Engineer: The target is a CheY chemotaxis protein, or CheY-like receiver domain, from Bacteroidota.

Target sequence: MELKILIVEDNFIIQMFLEETLANMGHSVLGSVDTGNDTLSFIETNRPNMIFLDIGLSGSMTGIELADTIKKNYNIPFIFLTANSDRPTLEKAKKTQPLHIISKPIDEDRLKEEVGAALEKLRKQDISNPNA

Starting binder sequence: STEGMSLFERAALLEELLEDLADKIIAKMAQKNKENIFTPMVLAFLKIFARLMVGNAGIEDTEDVVQRAHERLVELAKRKLRAYKRRKRASGEQ

Here is the predicted structure of the unmutated complex.
């Protein structure tokens, strides 16, 4: 399965690393955006099938609020990225039912492992759909 | 593919990859109008990026090699950042 990925991260070095590494893994990075509003606009115009989402997203919409919206309105699977999170924040993030929560920084080998695990989880969720 | 390259050729490729990456970093920083990019998180990712460049050059990514590549990348980025800031001031953009 080829992923068509949207990256939601306001640190451009991290954006650049994710773009390069995911492309090297054979996935398509459709784009990177910095804010929740840009995320929703991007989803409406493009059709990602996976989102990497920074929990610590700055701006008027938090990463957790964005994740809730994505789950409710678009049902696109997503993976959280976190630099450092207190326990209440991690518990709120888990309630949005991400595929995975990944700690930053993450290197290429670890990212490959985490994406592989997420893909396996998606495959198991879709196994009951023979028309897919 | 680096198969068949000498160690000297691989080292030259690594330097080129690190310079190209440093140029891309400064270009992206300028596009985003950022001033301070060398936070602890960014430095951690730059080391990971340097390891990727070592691998792309076909060089075994031992800790010593990766540390040297990381230090070189940070040095290149800082030098290019200073040069960018000098050009910005010289052009009258304040």
């Amino acid at each position: 399965m080829e992923l068509k990925i949207l990256i939601v991260e306001d640190n451009f070095i991290i954006q650049m690393f994710l773009e390069e590494t995911l492309a090297n893994m054979g996935h398509s990075v459709l784009g990177s955006v910095d804010t929740g509003n840009d995320t929703l606009s991007f989803i409406e115009t493009n059709r990602p099938n996976m989102i990497f989402l920074d929990i610590g997203l700055s701006g008027s919409m938090t990463g957790i609020e964005l994740a809730d919206t994505i789950k409710k309105n678009y049902n696109i699977p997503f993976i959280f990225l976190t630099a450092n999170s207190d326990r209440p924040t991690l518990e709120k993030a888990k309630k949005t039912q991400p595929l995975h929560i990944i700690s930053k920084p993450i290197d290429e080998d670890r990212l490959k492992e985490e994406v592989g695990a997420a893909l396996e989880k998606l495959r198991k969720q879709d196994i009951s759909n023979p028309n897919a | 593919s680096t198969e068949g390259m000498s160690l000297f050729e691989r080292a030259a490729l690594l330097e080129e990859l690190l310079e190209d990456l440093a140029d891309k970093i400064i270009a992206k920083m300028a596009q985003k109008n950022k001033e301070n990019i060398f936070t602890p998180m960014v430095l951690a990712f730059l080391k990971i990026f340097a390891r990727l460049m070592v691998g792309n050059a076909g060089i075994e990514d031992t800790e010593d090699v990766v540390q040297r590549a990381h230090e070189r990348l940070v040095e290149l980025a800082k030098r290019k950042l200073r040069a960018y800031k000098r050009r910005k001031r010289a052009s009258g953009e304040q």

Analyst: All structures and binding outcomes here are computed predictions, not measurements.

Engineer: In the binder's first helix, Lys28 lies against the target's Phe12 and Met16. For binding, is K28Y one to keep or toss?

Analyst: Toss; predicted binding worsens. The variant has no reliable placement on the target, so its contacts are unknown. A rigid ring may fit poorly where a flexible, positive side chain sat.

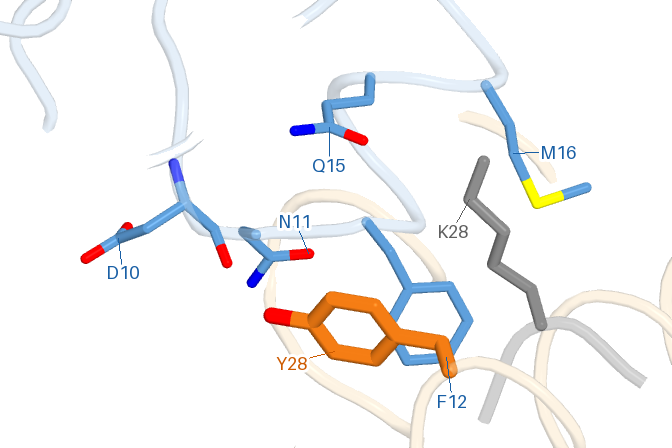
K28Y overlaid on the earlier pose, with the old side chain gray, the new one orange, and target residues including Phe12 and Met16 blue. Here and below, any dashes link polar atoms that lie close in one sampled model; only those that persist from model to model count as bonds in the text.

Engineer: Phe45, in the binder's second helix, nestles among the target's Ile14, Phe17, Lys104 and Pro105. Does F45R do anything to binding?

Analyst: Yes, it weakens predicted binding, and no dependable pose emerges. Arginine probably pays a price for bringing charge into a largely nonpolar pocket.

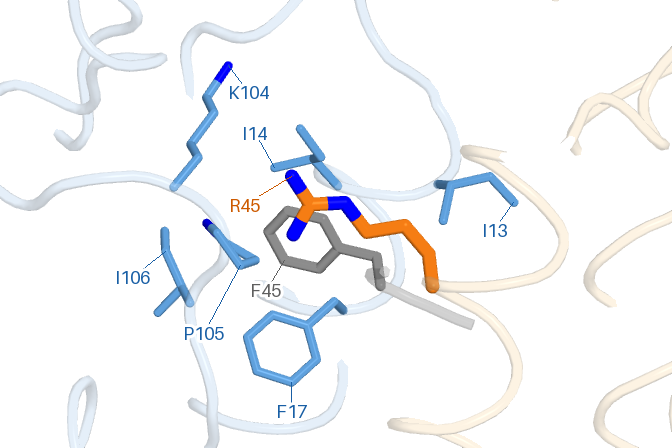
F45R among target Ile14, Phe17, Lys104 and Pro105.

Engineer: The binder's Ile25, in helix one, touches target Ile13 and Met16. Does the binder attach better after I25F?

Analyst: No, it is predicted to attach less well. Its placement is uncertain, but phenylalanine may be too bulky for the space isoleucine fills.

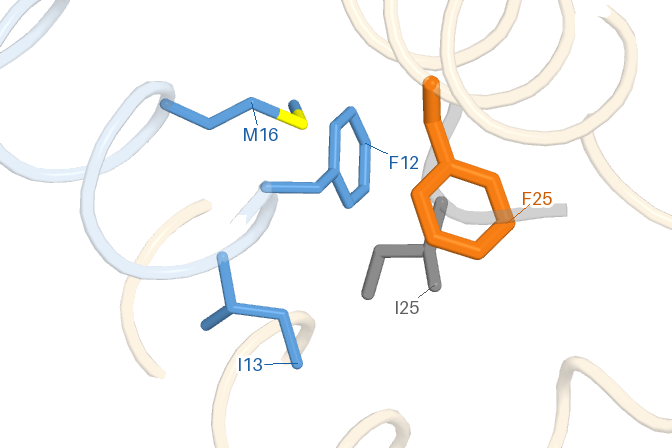
I25F beside target Phe12, Ile13 and Met16.

Engineer: His70, in the binder's third helix, has no consistent target contact. Could H70F boost affinity?

Analyst: No, it is expected to reduce binding, and the pose becomes unreliable. The contacts don't explain why. The starting sequence remains the best design so far.

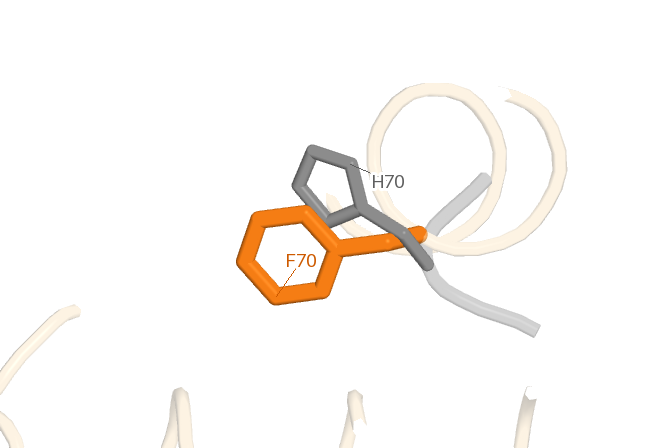
H70F overlaid on the earlier pose, with no target residue close enough to draw.

Engineer: Binder Ile48, in helix two, rests on target Phe17, Pro105 and Asp107. Any binding penalty from I48N?

Analyst: None; it's a large predicted bonus, and the edit carries forward. Asn48 still touches target Phe17 and Asp107, and hydrogen-bonds to the backbone of target Ile106. A small amide probably suits this loop because it can pair with a backbone group, which isoleucine cannot. Elsewhere, binder Phe45 reaches target Ile106, binder Leu52 meets target Glu20, and binder Asn56 hydrogen-bonds to target Asn24, though binder Lys28 leaves target Met16.

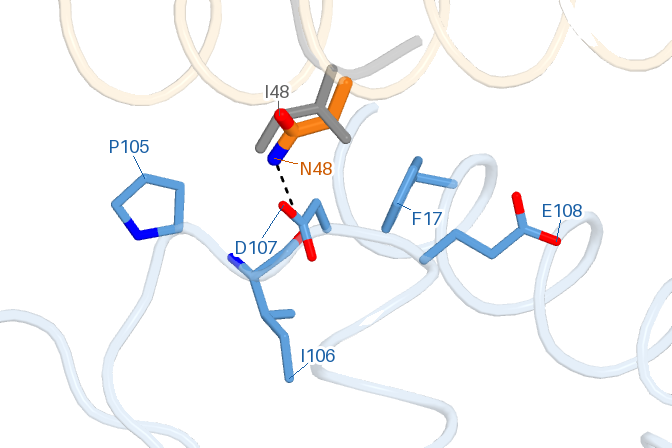
I48N beside target Phe17, Pro105, Ile106 and Asp107.

Engineer: Binder Lys32, in helix one, touches target Phe12 and forms a salt bridge with target Asp34. Binder Phe45 fills its pocket, and binder Phe49, a turn further along helix two, covers target Met16, Phe17 and Glu20. K32E/F45Y/F49L: keep or toss?

Analyst: Toss; predicted binding worsens sharply, with no trustworthy pose. Glutamate could repel target Asp34, but this trial cannot separate the three edits.

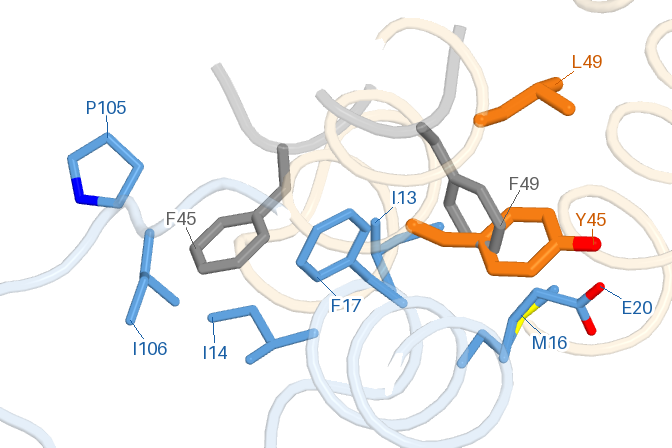
F45Y/F49L overlaid on the earlier pose, near target Ile14, Met16, Phe17, Glu20 and Pro105.

Engineer: Does K32Y alone do anything, given that lysine's contacts with target Phe12 and Asp34?

Analyst: Yes, it greatly weakens modelled binding. Tyr32 still lies against target Phe12, but the salt bridge is gone. That suggests the positive charge facing target Asp34 is what matters here.

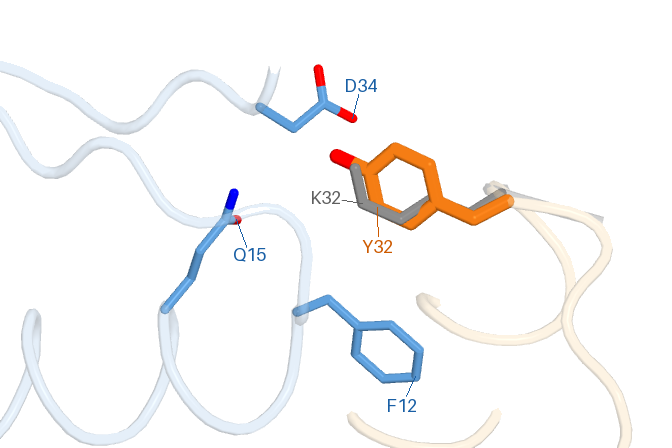
K32Y with target Phe12, Gln15 and Asp34.

Engineer: Binder Lys28 now touches only target Phe12. In helix two, binder Gly55 has no stable contact, and binder Asn56 bonds to target Asn24. Does the binder attach better after K28R/G55R/N56R?

Analyst: Yes, it is predicted to attach better, making this the best design so far. Arg28 lies along target Phe12 and Met16, hydrogen-bonds to target Gln15 and forms a salt bridge with target Glu19. Arg55 pairs with target Glu108 and Asp109. Arg56 rests against target Glu20, pairs with its charge and retains the bond to target Asn24. Long, positive side chains appear to suit these acidic patches, though no single edit can take the credit.

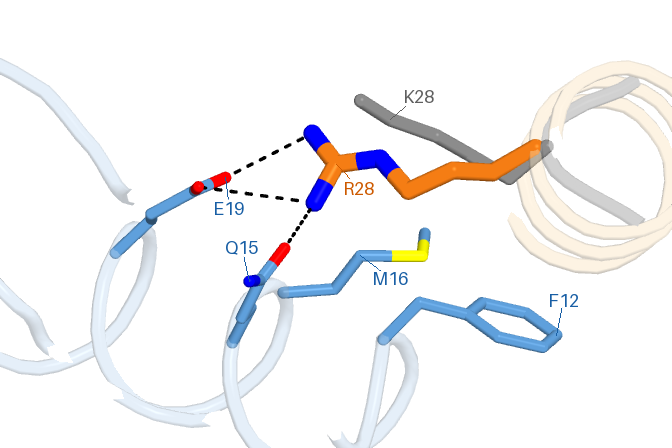
K28R with target Phe12, Gln15, Met16 and Glu19.

Engineer: With binder Arg55 bridging to target Glu108 and Asp109, could R55K boost affinity?

Analyst: No, predicted binding stays level. Lysine makes both salt bridges, so either positive side chain seems to serve. Binder Arg56 loses its packing against target Glu20 at no evident cost. Arg55 stays.

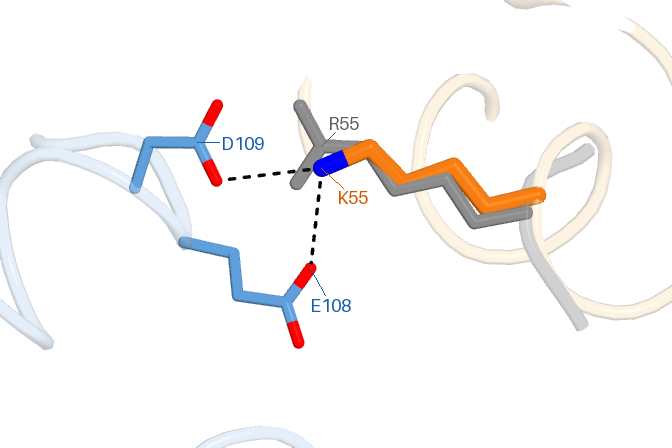
R55K facing target Glu108 and Asp109.

Engineer: Binder Leu46, in helix two, touches just target Ile13. Any penalty from L46A?

Analyst: Yes, a large predicted penalty. Alanine makes no lasting contact with the target. Leucine probably shields target Ile13 from water, and may also support the binder's own fold.

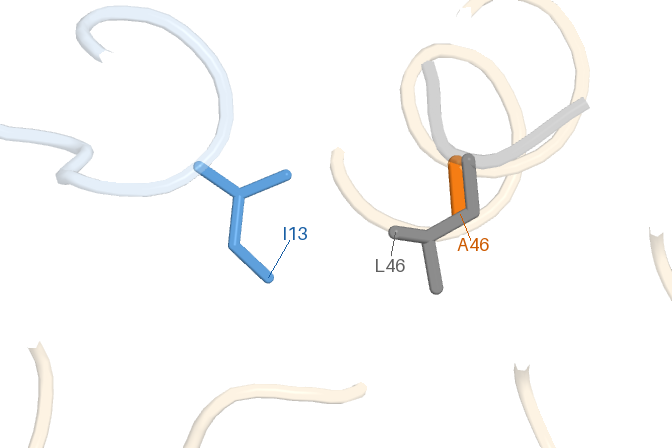
L46A beside target Ile13.

Engineer: Binder Arg28 engages target Phe12, Gln15, Met16 and Glu19. Keep or toss R28W?

Analyst: Toss; computed binding falls steeply, and the binder cannot be placed with confidence. Tryptophan cannot supply the salt bridge. Together with the tyrosine result, this suggests the position prefers a flexible, positive chain to an aromatic ring.

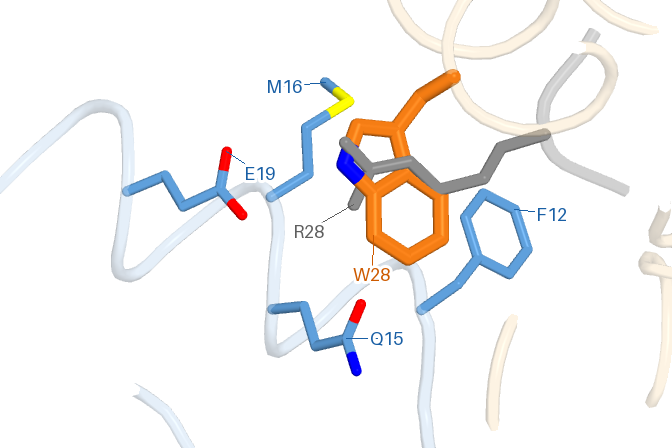
R28W with target Phe12, Gln15, Met16 and Glu19.

Engineer: Asn36, in the loop between the binder's first two helices, has no regular partner on the target. Does N36L do anything at all?

Analyst: Yes, it strengthens predicted binding and joins the best design so far. Leu36 settles against target Phe12 and Ile13, plausibly burying more nonpolar surface. Nearby, binder Lys34 gains a salt bridge with target Asp34 and a hydrogen bond to the backbone of target Asp10, while binder Lys32 and Ile37 lose touch with target Phe12. Some of the benefit may come from this rearrangement.

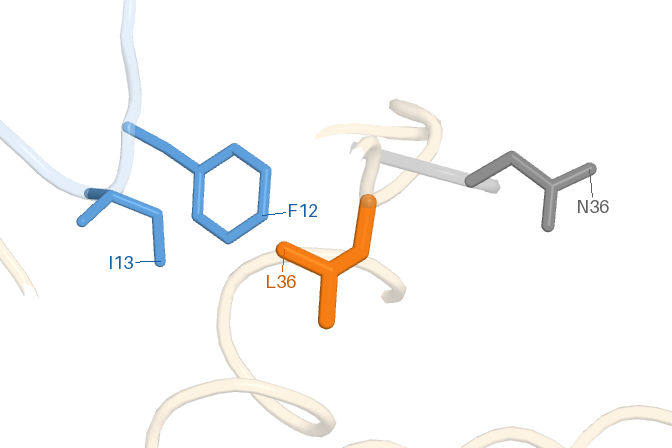
N36L near target Phe12 and Ile13, with the old binder overlaid on the new pose.

Engineer: Binder Phe49 spans target Met16, Phe17 and Glu20. Is attachment better after F49A?

Analyst: No, it is predicted to be about as before, so Phe49 stays. Alanine only grazes target Phe17, but binder Leu52 shifts from target Glu20 to that ring and may compensate. A residue with several contacts can still be dispensable.

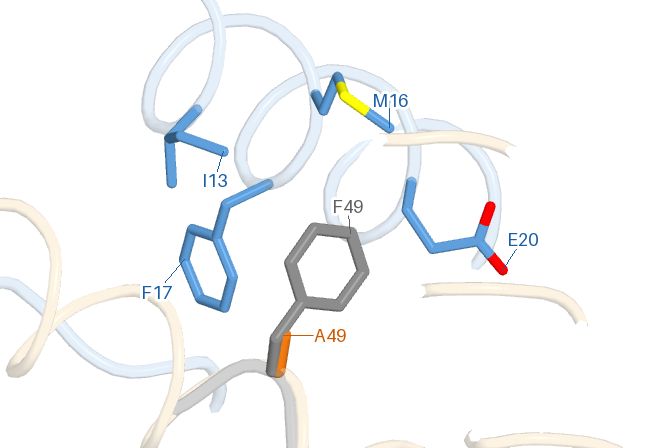
F49A with target Ile13, Met16, Phe17 and Glu20.

Engineer: Binder Met29, in helix one, touches target Phe12, while binder Ala11 and Ala77, in helices one and three, lack stable target contacts. Could A11I/M29S/A77L boost affinity?

Analyst: No, binding is expected to stay level, and none of these edits carries forward. Ser29 still touches target Phe12, and Ile11 and Leu77 remain outside the interface. Binder Lys32 regains target Phe12, and binder Leu52 again trades target Glu20 for Phe17. Methionine's length seems unnecessary, unless the edits offset one another.

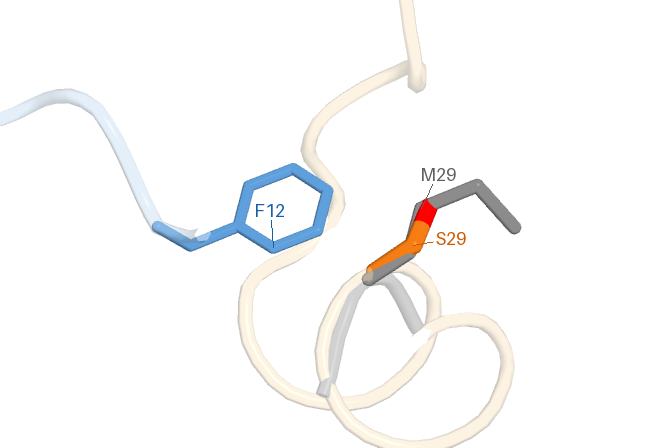
M29S beside target Phe12.

Engineer: Binder Phe45 contacts target Ile14, Phe17, Lys104, Pro105 and Ile106. Any penalty from F45Y on its own?

Analyst: None predicted, and no bonus either, so Phe45 stays. Tyrosine keeps all those contacts but target Lys104 and hydrogen-bonds to the backbone of target Ile106. That bond may only repay the cost of taking the hydroxyl out of water. Tolerance here and at position 49 points to K32E as the likely problem in K32E/F45Y/F49L, although the surrounding design has since changed.

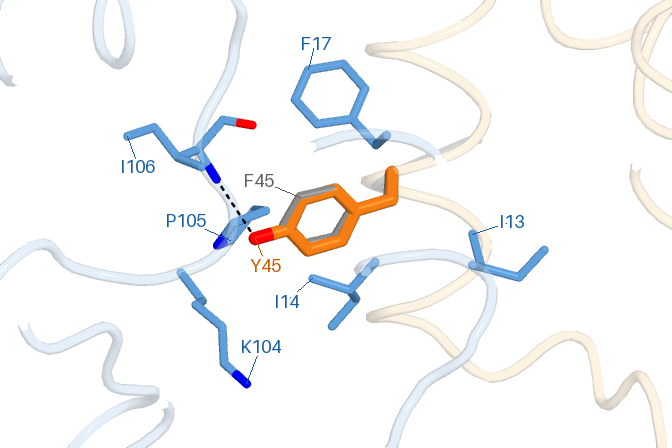
F45Y among target Ile14, Phe17, Lys104, Pro105 and Ile106.

Engineer: Glu35, in the binder's loop, only brushes target Phe12. E35Q: keep or toss?

Analyst: Either; predicted binding is essentially unaffected, and the best design so far retains Glu35. Glutamine makes the same faint contact, so charge here probably matters little. A hydrogen bond from binder Arg56 to target Asn24 reappears without evident benefit.

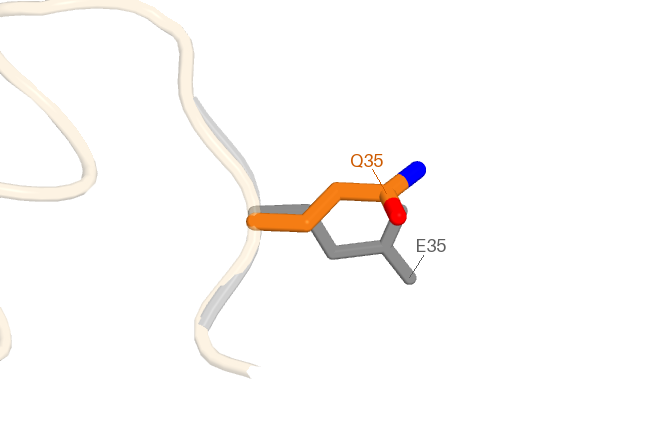
E35Q, with no target residue near enough to show.

Engineer: Binder Asn48 touches target Phe17 and Asp107 and bonds to the backbone of target Ile106. Binder Leu52 lies against target Glu20 and Glu108, and binder Arg56 pairs with target Glu20. Does N48A/L52M/R56E, all in helix two, do anything to binding?

Analyst: Yes, it weakens predicted binding severely. None of the three new residues holds a contact with the target. Alanine cannot make the side-chain hydrogen bond, and glutamate may repel target Glu20, but each edit's share of the loss is unknown.

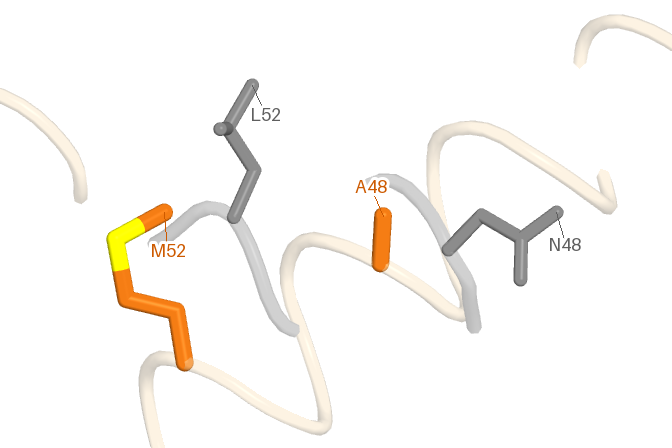
N48A/L52M with the old binder overlaid on the new pose and no target residue close enough to draw.

Engineer: Which design ranks best overall?

Analyst: The one carrying K28R/N36L/I48N/G55R/N56R. It is predicted to bind far better than the start, with a confidently modelled interface.

Its sequence: STEGMSLFERAALLEELLEDLADKIIARMAQKNKELIFTPMVLAFLKNFARLMVRRAGIEDTEDVVQRAHERLVELAKRKLRAYKRRKRASGEQ

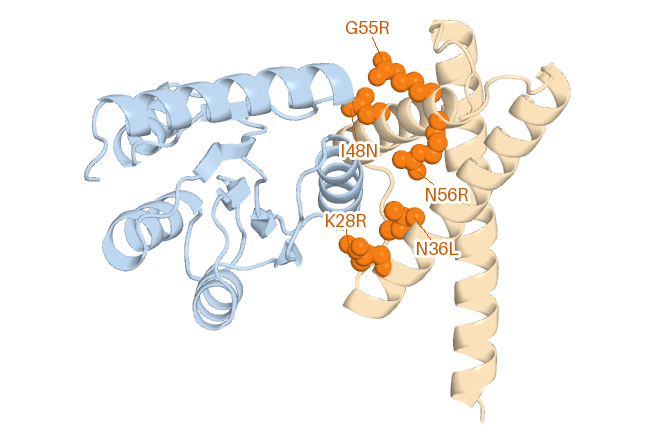
The whole final complex, with the target pale blue, the binder pale orange and side chains that differ from the start as orange spheres.

Engineer: What does this target want from a binder?

Analyst: The predictions favor a nonpolar center with well-placed polar partners around it. At the center, that means phenylalanine or tyrosine at binder position 45 against target Ile14, Phe17 and Pro105, with binder Ile25, Leu36 and Leu46 covering the patch formed by target Phe12, Ile13 and Met16. At binder position 48, they favor asparagine, which reaches the backbone of target Ile106.

Around that center, they favor positive side chains facing the target's acids: binder Lys32 and Lys34 at target Asp34, binder Arg28 at target Glu19, binder Arg56 at target Glu20, and arginine or lysine at binder position 55 for target Glu108 and Asp109. The gain at positions 28, 55 and 56 is seen only as a group, and the case for Lys34 rests on contacts alone.

Binder positions 29, 35 and 49 appear tolerant of the edits tried. The predictions argue against aromatic replacements at 25, 28 and 32, arginine at 45, alanine at 46 and phenylalanine at 70, and probably against glutamate facing the target's acidic residues.